# Binding a basic and hydrophobic site on a PIN domain protein

A surface that mixes exposed hydrocarbon with positive charge sets a binder two tasks: it must cover the nonpolar side chains while leaving the charged groups either paired or in contact with water. The target here, a PIN domain-containing protein from Cytophagales, presents such a surface, with leucines and aromatic rings lying among several arginines on a largely helical face. All structures and outcomes below are computed, and none is confirmed by experiment.

Target sequence: MPSRRTIRVVLDANWFISACLSRKSRRTVYYHVLRNKRIRAYYSPELIDEFDGVMSRPKFAKYIAPAQVARFRVLALLFMTKVTPAAIPATSRDAKDDYLLGICKASNADFLITGDDDLLTLGTFEQTVILSMGQFLQTLSLLE

Starting binder sequence: QLFHDKIDDVEALGLGEAAFKAKMFEVFKAQLKENGVVLSKEETREHFEEMYAVHLLGDEDALDD

Predicted starting complex, target first:
């Protein structure tokens, strides 16, 4: 009987922001990533700081209660593994995303899941394949 | 050790429902502490009940809130 291989992933901050704002995104992140025992998702304090920074803006406070943001934040953090990002050379045009590549390096991530065109254009970073959520879910379905 | 694995370990104890939920609350609190999540006593209970409904009872409506 074969043992299942753990799939190591990193999600960008926008997926967590979207999950707070959209039932569809929240169900996608929860059912396919957080709840999925085949997947080990990693985060760092920098990821949480970006999420917290965005969600604290007055624009977003008008659309979602702080308590609802806190609920998803706790749920997500419960199932993820914290790492300290490894140091990396600047490999994207926007240095603020370098911490994501640092998480990937520190966790030996198989996938970085993002909608960011600069990262998607990079395509890979070391052993990490950079792809959209739709591409990831398609890949995941083929492994079943 | 992932939170998934901690849940599996508690399930393996074969506890009755009330005892299982009580044990899961302690595991939940320990996991929050490991992850550096700081909550008040009241918030901790509230978030546990929601996680329990979503994840352990499979209540899709709780997630959609």
């Amino acid at each position: 009987m074969p043992s299942r291989r753990t799939i190591r992933v990193v999600l960008d901050a926008n997926w967590f922001i979207s999950a707070c704002l959209s039932r569809k995104s929240r169900r996608t992140v929860y059912y396919h990533v957080l709840r999925n025992k085949r997947i080990r998702a990693y985060y760092s304090p920098e990821l949480i700081d970006e999420f917290d920074g965005v969600m604290s803006r007055p624009k977003f406070a008008k659309y979602i209660a702080p308590a609802q943001v806190a609920r998803f934040r706790v749920l997500a953090l419960l199932f993820m593994t914290k790492v300290t990002p490894a140091a990396i050379p600047a490999t994207s045009r926007d240095a603020k995303d370098d911490y994501l590549l640092g998480i990937c390096k520190a966790s030996n991530a198989d996938f970085l899941i993002t909608g960011d065109d600069d990262l998607l254009t990079l395509g890979t970073f070391e052993q990490t394949v950079i792809l959209s959520m739709g591409q990831f879910l398609q890949t995941l379905s083929l492994l079943e | 050790q992932l939170f998934h694995d901690k849940i599996d370990d508690v399930e393996a104890l074969g506890l009755g429902e009330a005892a299982f939920k009580a044990k899961m609350f302690e595991v939940f609190k320990a996991q929050l502490k490991e992850n550096g999540v700081v909550l008040s006593k009241e918030e901790t209970r509230e978030h546990f009940e929601e996680m329990y409904a979503v994840h352990l009872l499979g209540d899709e409506d709780a997630l959609d809130d």

The binder is a 65-residue minibinder with four helices. Each variant makes one substitution in the binder and is compared with the reference, meaning the best design so far.

1. Carrying p.Phe3Leu, the binder is predicted to bind far more weakly than the reference. Phe3, in helix 1, rests against target Leu78 and Phe79, whereas the leucine variant cannot be placed on the target with confidence. Leucine is also hydrophobic, so the size or flat shape of the ring probably matters. Phe3 stays.

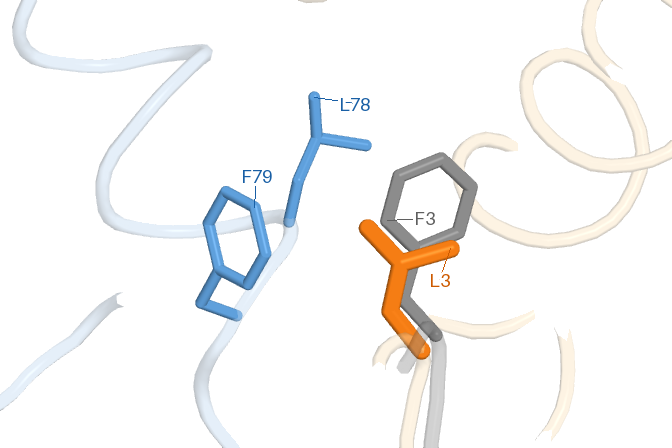
The p.Phe3Leu site, with the old side chain in gray, the new one in orange, and target Leu78 and Phe79 in blue. In every panel, a dashed line is a polar contact in that particular model; the text counts only contacts that most of the models share.

2. The substitution p.Phe28Arg makes predicted binding far weaker. Phe28, in helix 2, lies against target Val74 and Leu78; with arginine, no reliable complex emerges. A likely reason is that these nonpolar neighbors offer a charged group nothing in exchange for the water it loses. Phe28 is retained.

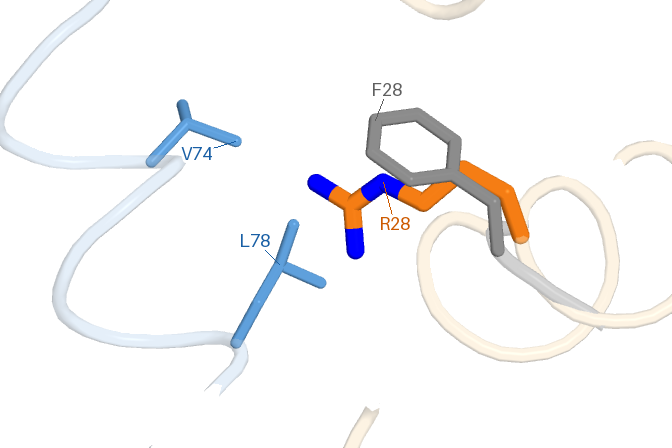
The p.Phe28Arg site with target Val74 and Leu78.

3. Modelling p.Asn35Ala suggests much poorer binding to the target. Binder Asn35, in helix 2, forms a hydrogen bond to the backbone of target Leu77. Alanine's methyl group cannot make that bond, which may explain why the variant has no well-defined placement. The asparagine is kept.

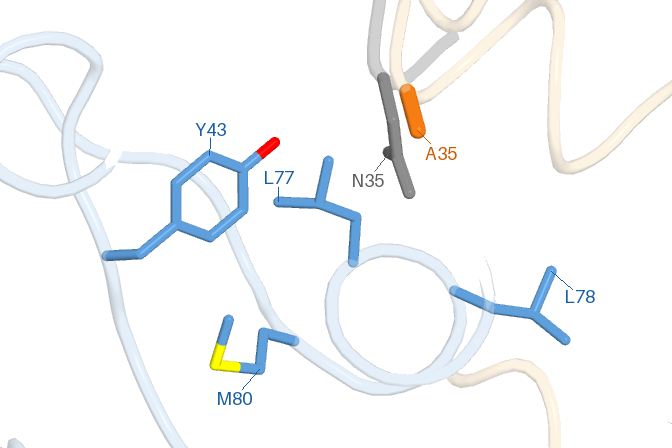
The p.Asn35Ala site with target Tyr43, Leu77, Leu78 and Met80.

4. Against the reference, p.Leu63Phe is computed to be far weaker. Leu63, in helix 4, nestles among target Arg26, Arg27, Tyr30 and Tyr31, where both the rings and the arginines' hydrocarbon stems offer packing surface. The variant's position on the target is uncertain, perhaps because a rigid ring fits this space poorly. Leu63 stays.

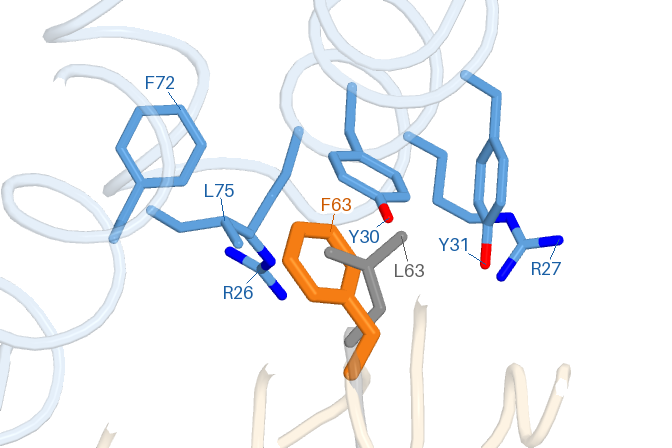
The p.Leu63Phe site with target Arg26, Arg27, Tyr30, Tyr31, Phe72 and Leu75.

5. With p.Phe28His, the binder is expected to be much weaker than the reference. No dependable arrangement replaces the packing of Phe28 against target Val74 and Leu78. Histidine keeps a ring but is smaller and more polar. Together with the arginine result, this suggests a need for nonpolar bulk, and phenylalanine remains.

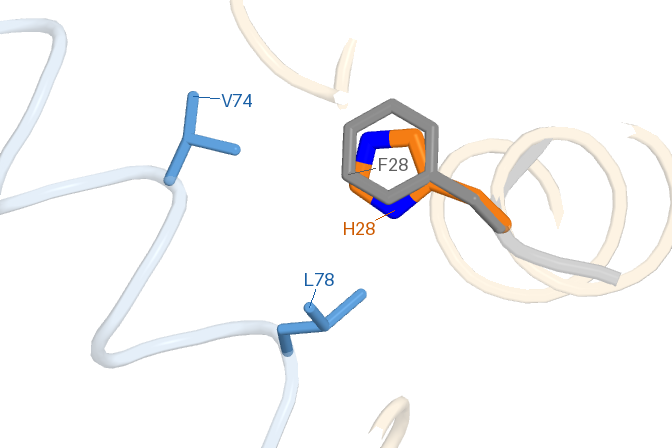
The p.Phe28His variant laid onto the earlier design's pose, with target Val74 and Leu78.

6. Introducing p.Ala30Glu makes modelled binding weaker. Neither alanine nor glutamate at this helix 2 position keeps a consistent contact with the target, so the contacts do not explain the loss. Adding negative charge is evidently no guarantee of a gain against a basic site. The binder keeps Ala30.

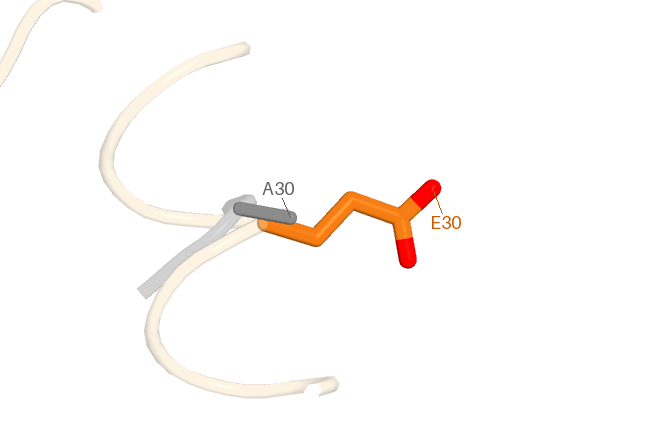
The p.Ala30Glu site, with no target residue near enough to be drawn.

7. Evaluating p.Leu63Val predicts much poorer binding. Leucine reaches target Arg26, Arg27, Tyr30 and Tyr31, but the valine variant gives no trustworthy view of the interface. Valine is shorter, branches closer to the backbone and is less at home in a helix. Since a larger and a smaller hydrophobic residue both lose, leucine's particular shape seems to count, and it is retained.

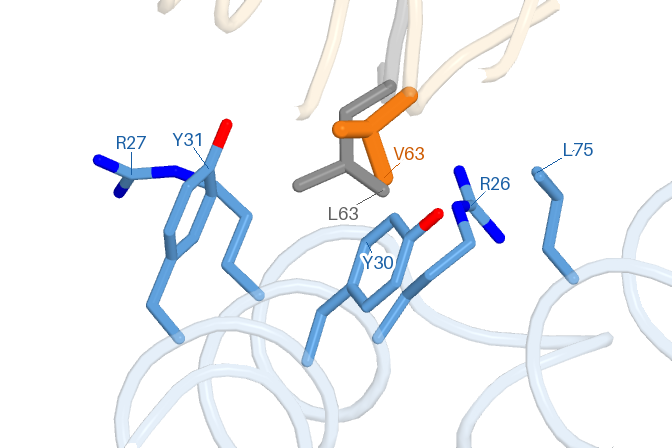
The p.Leu63Val site with target Arg26, Arg27, Tyr30, Tyr31 and Leu75.

8. Compared with the reference, p.His4Leu is far weaker in the prediction. His4, in helix 1, hydrogen-bonds to the backbone of target Leu34 while touching target Arg35, Lys37 and Phe79. Leucine offers packing but no side-chain hydrogen bond, a plausible reason why the variant finds no convincing orientation. His4 stays.

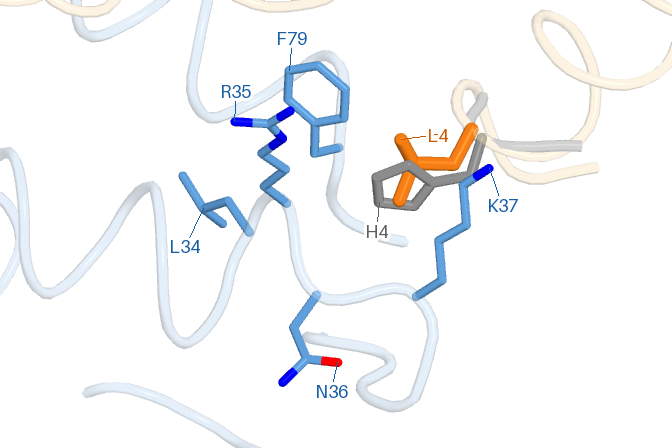
The p.His4Leu site with target Leu34, Arg35, Asn36, Lys37 and Phe79.

9. Carrying p.Asp8Leu, the binder is predicted to be far weaker. Asp8, in helix 1, forms a salt bridge with target Lys37; with leucine, the whole complex becomes uncertain. The likely cost is that the lysine loses a charged partner and faces hydrocarbon instead. Asp8 is kept.

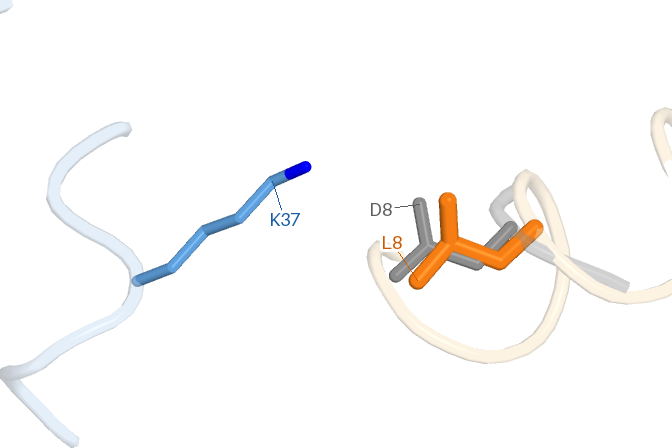
The p.Asp8Leu site with target Lys37.

10. The substitution p.His47Phe makes computed binding much weaker. His47, in helix 3, sits against target Ala70, Arg71 and Val74, and the variant cannot be reliably positioned. Phenylalanine may be too large or too nonpolar for this mixed environment, although one variant cannot separate those causes. His47 remains.

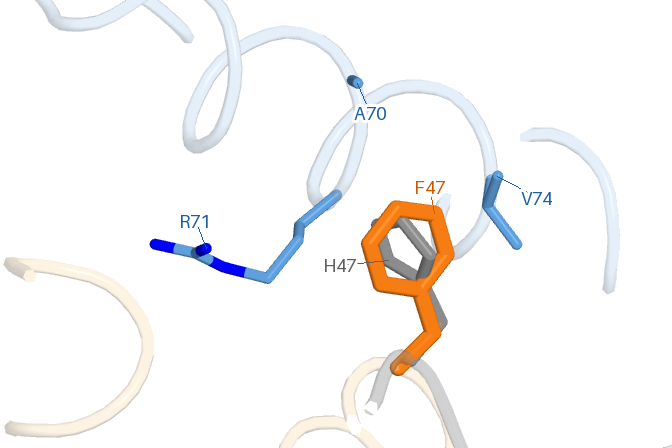
The p.His47Phe site with target Ala70, Arg71 and Val74.

11. Modelling p.Asp65Gln suggests better binding to the target. At the binder's C-terminus, Asp65 makes backbone hydrogen bonds to target Gln68 and Arg71, while Gln65 keeps only the one to Gln68. These contacts do not account for the gain, though removing a charge from a very acidic tail might ease repulsion within the binder. This variant becomes the reference.

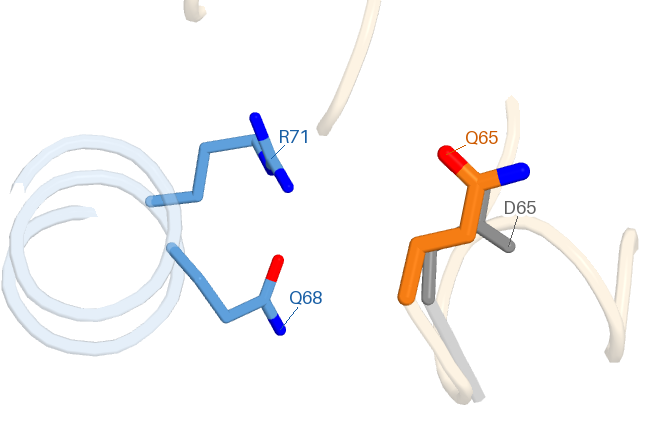
The p.Asp65Gln site with target Gln68 and Arg71.

12. Set against the new reference, p.His55Gln is predicted to be far weaker. His55, in helix 3, hydrogen-bonds to target Tyr30 and lies against target Arg35 and Phe79. Glutamine preserves the hydrogen bond and the Phe79 contact but loses Arg35. The ring's packing therefore appears to supply something that the hydrogen bond alone cannot, and His55 stays.

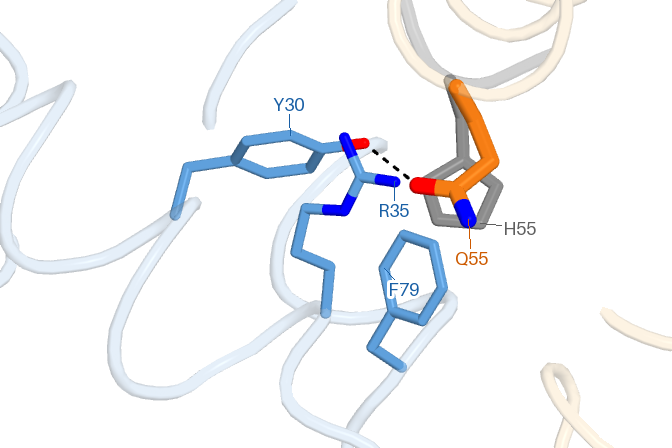
The p.His55Gln site with target Tyr30, Arg35 and Phe79.

13. With p.Asp8Ser, the binder is expected to be weaker than the reference. The salt bridge to target Lys37 gives way to a glancing contact. Polar serine and nonpolar leucine both fall short, which points to the negative charge as the useful feature. Asp8 is retained.

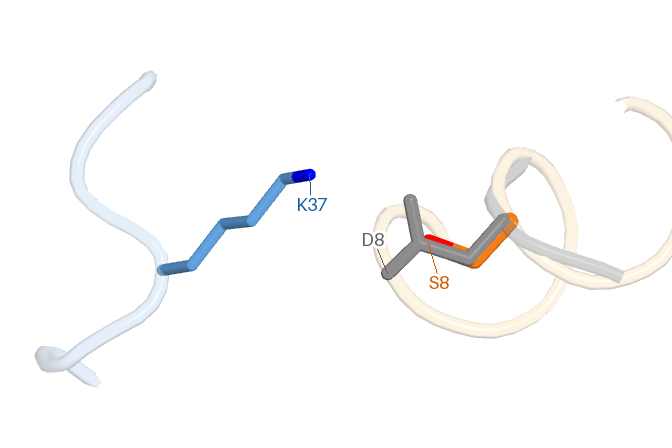
The p.Asp8Ser site with target Lys37.

14. Introducing p.Leu2His makes predicted binding stronger. Leu2, in the binder's N-terminal loop, leans on target Arg40. Histidine keeps that contact, adds packing against target Phe79 and hydrogen-bonds to that residue's backbone. Nearby, binder Asp5 gains a salt bridge with Arg40 and binder Ile7 meets Phe79, suggesting that a ring able to both pack and hydrogen-bond helps seat helix 1. His2 joins Gln65 in the reference.

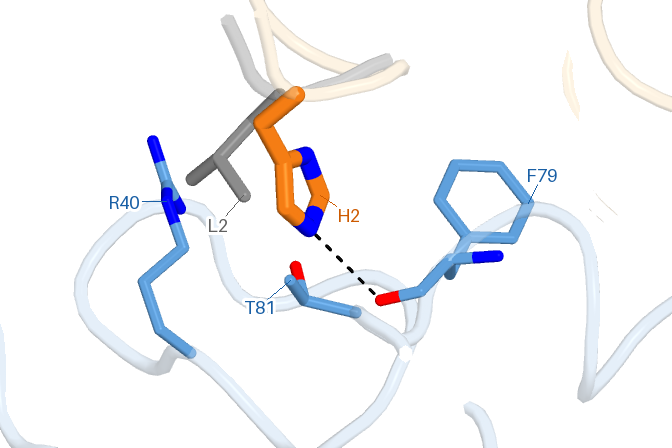
The p.Leu2His site with target Arg40, Phe79 and Thr81.

15. Evaluating p.Glu50His predicts better binding. Glu50, in helix 3, forms a salt bridge with target Arg71 in the starting design, but in the current reference it only packs there, as histidine does too. Elsewhere, binder Met51 reaches target Leu75, binder Glu60 gains a backbone hydrogen bond to target Arg27, and binder Asp64 gains a salt bridge with target Arg26. In exchange, binder Phe28 leaves target Val74, and binder Leu63 and Asp64 lose their backbone hydrogen bonds to Arg26. The benefit may come from this wider resettling, and His50 is carried forward.

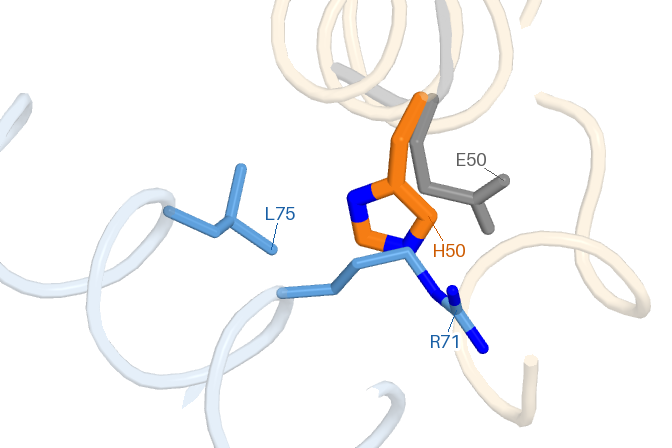
The p.Glu50His site with target Arg71 and Leu75.

16. Against the reference, p.Asp64Tyr is computed to be about equivalent. Asp64, in helix 4, forms salt bridges with target Arg26 and Arg27. Tyrosine packs against both instead, while keeping the contact with target Arg23 and the backbone hydrogen bond to target Gln68. Binder Leu63 and Gln65 gain backbone hydrogen bonds to Arg26 and Gln68, respectively, and binder Glu60 loses its own to Arg27. Gains and losses seem to balance, and Asp64 stays.

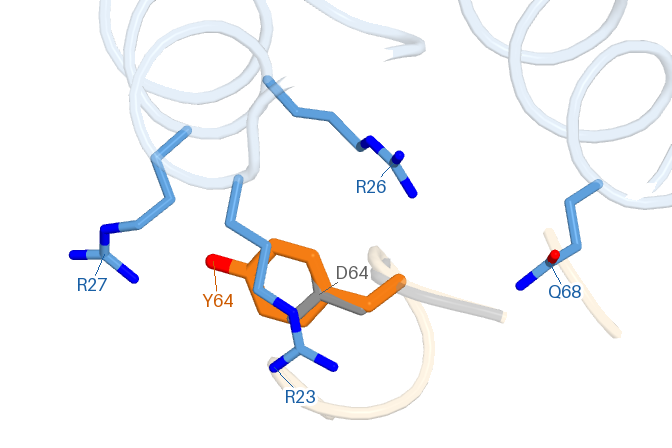
The p.Asp64Tyr site with target Arg23, Arg26, Arg27 and Gln68.

The best design of the series combines p.Leu2His, p.Glu50His and p.Asp65Gln, and is predicted to bind far better than the starting design, with a confidently modelled interface.

Final binder sequence: QHFHDKIDDVEALGLGEAAFKAKMFEVFKAQLKENGVVLSKEETREHFEHMYAVHLLGDEDALDQ

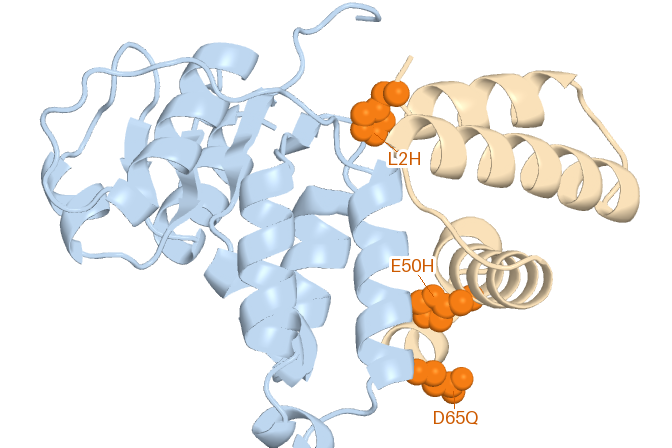
The whole final complex, with the target in pale blue, the binder in pale orange and the side chains that differ from the start as orange spheres.

For this target, the predictions favor closely fitted hydrophobic residues supported by specific polar contacts. Binder Phe3 and Phe28 cover the patch around target Leu78 and Phe79, while binder Leu63 fits among the target's arginines and tyrosines. Binder His2, His4 and Asn35 supply side chains that hydrogen-bond to the target backbone. Along helix 3, histidine is preferred to the alternatives compared at positions 47, 50 and 55, each beside a target arginine.

Negative charge is favored at binder position 8, opposite target Lys37. Binder Asp5, Glu60 and Asp64 also pair with target arginines, although tyrosine serves about as well at position 64, and neutral glutamine is preferred at 65. The predictions argue against shrinking Phe3, making position 28 polar, resizing Leu63, removing the hydrogen-bonding groups at positions 4 and 35, or adding an acid simply because the site is basic.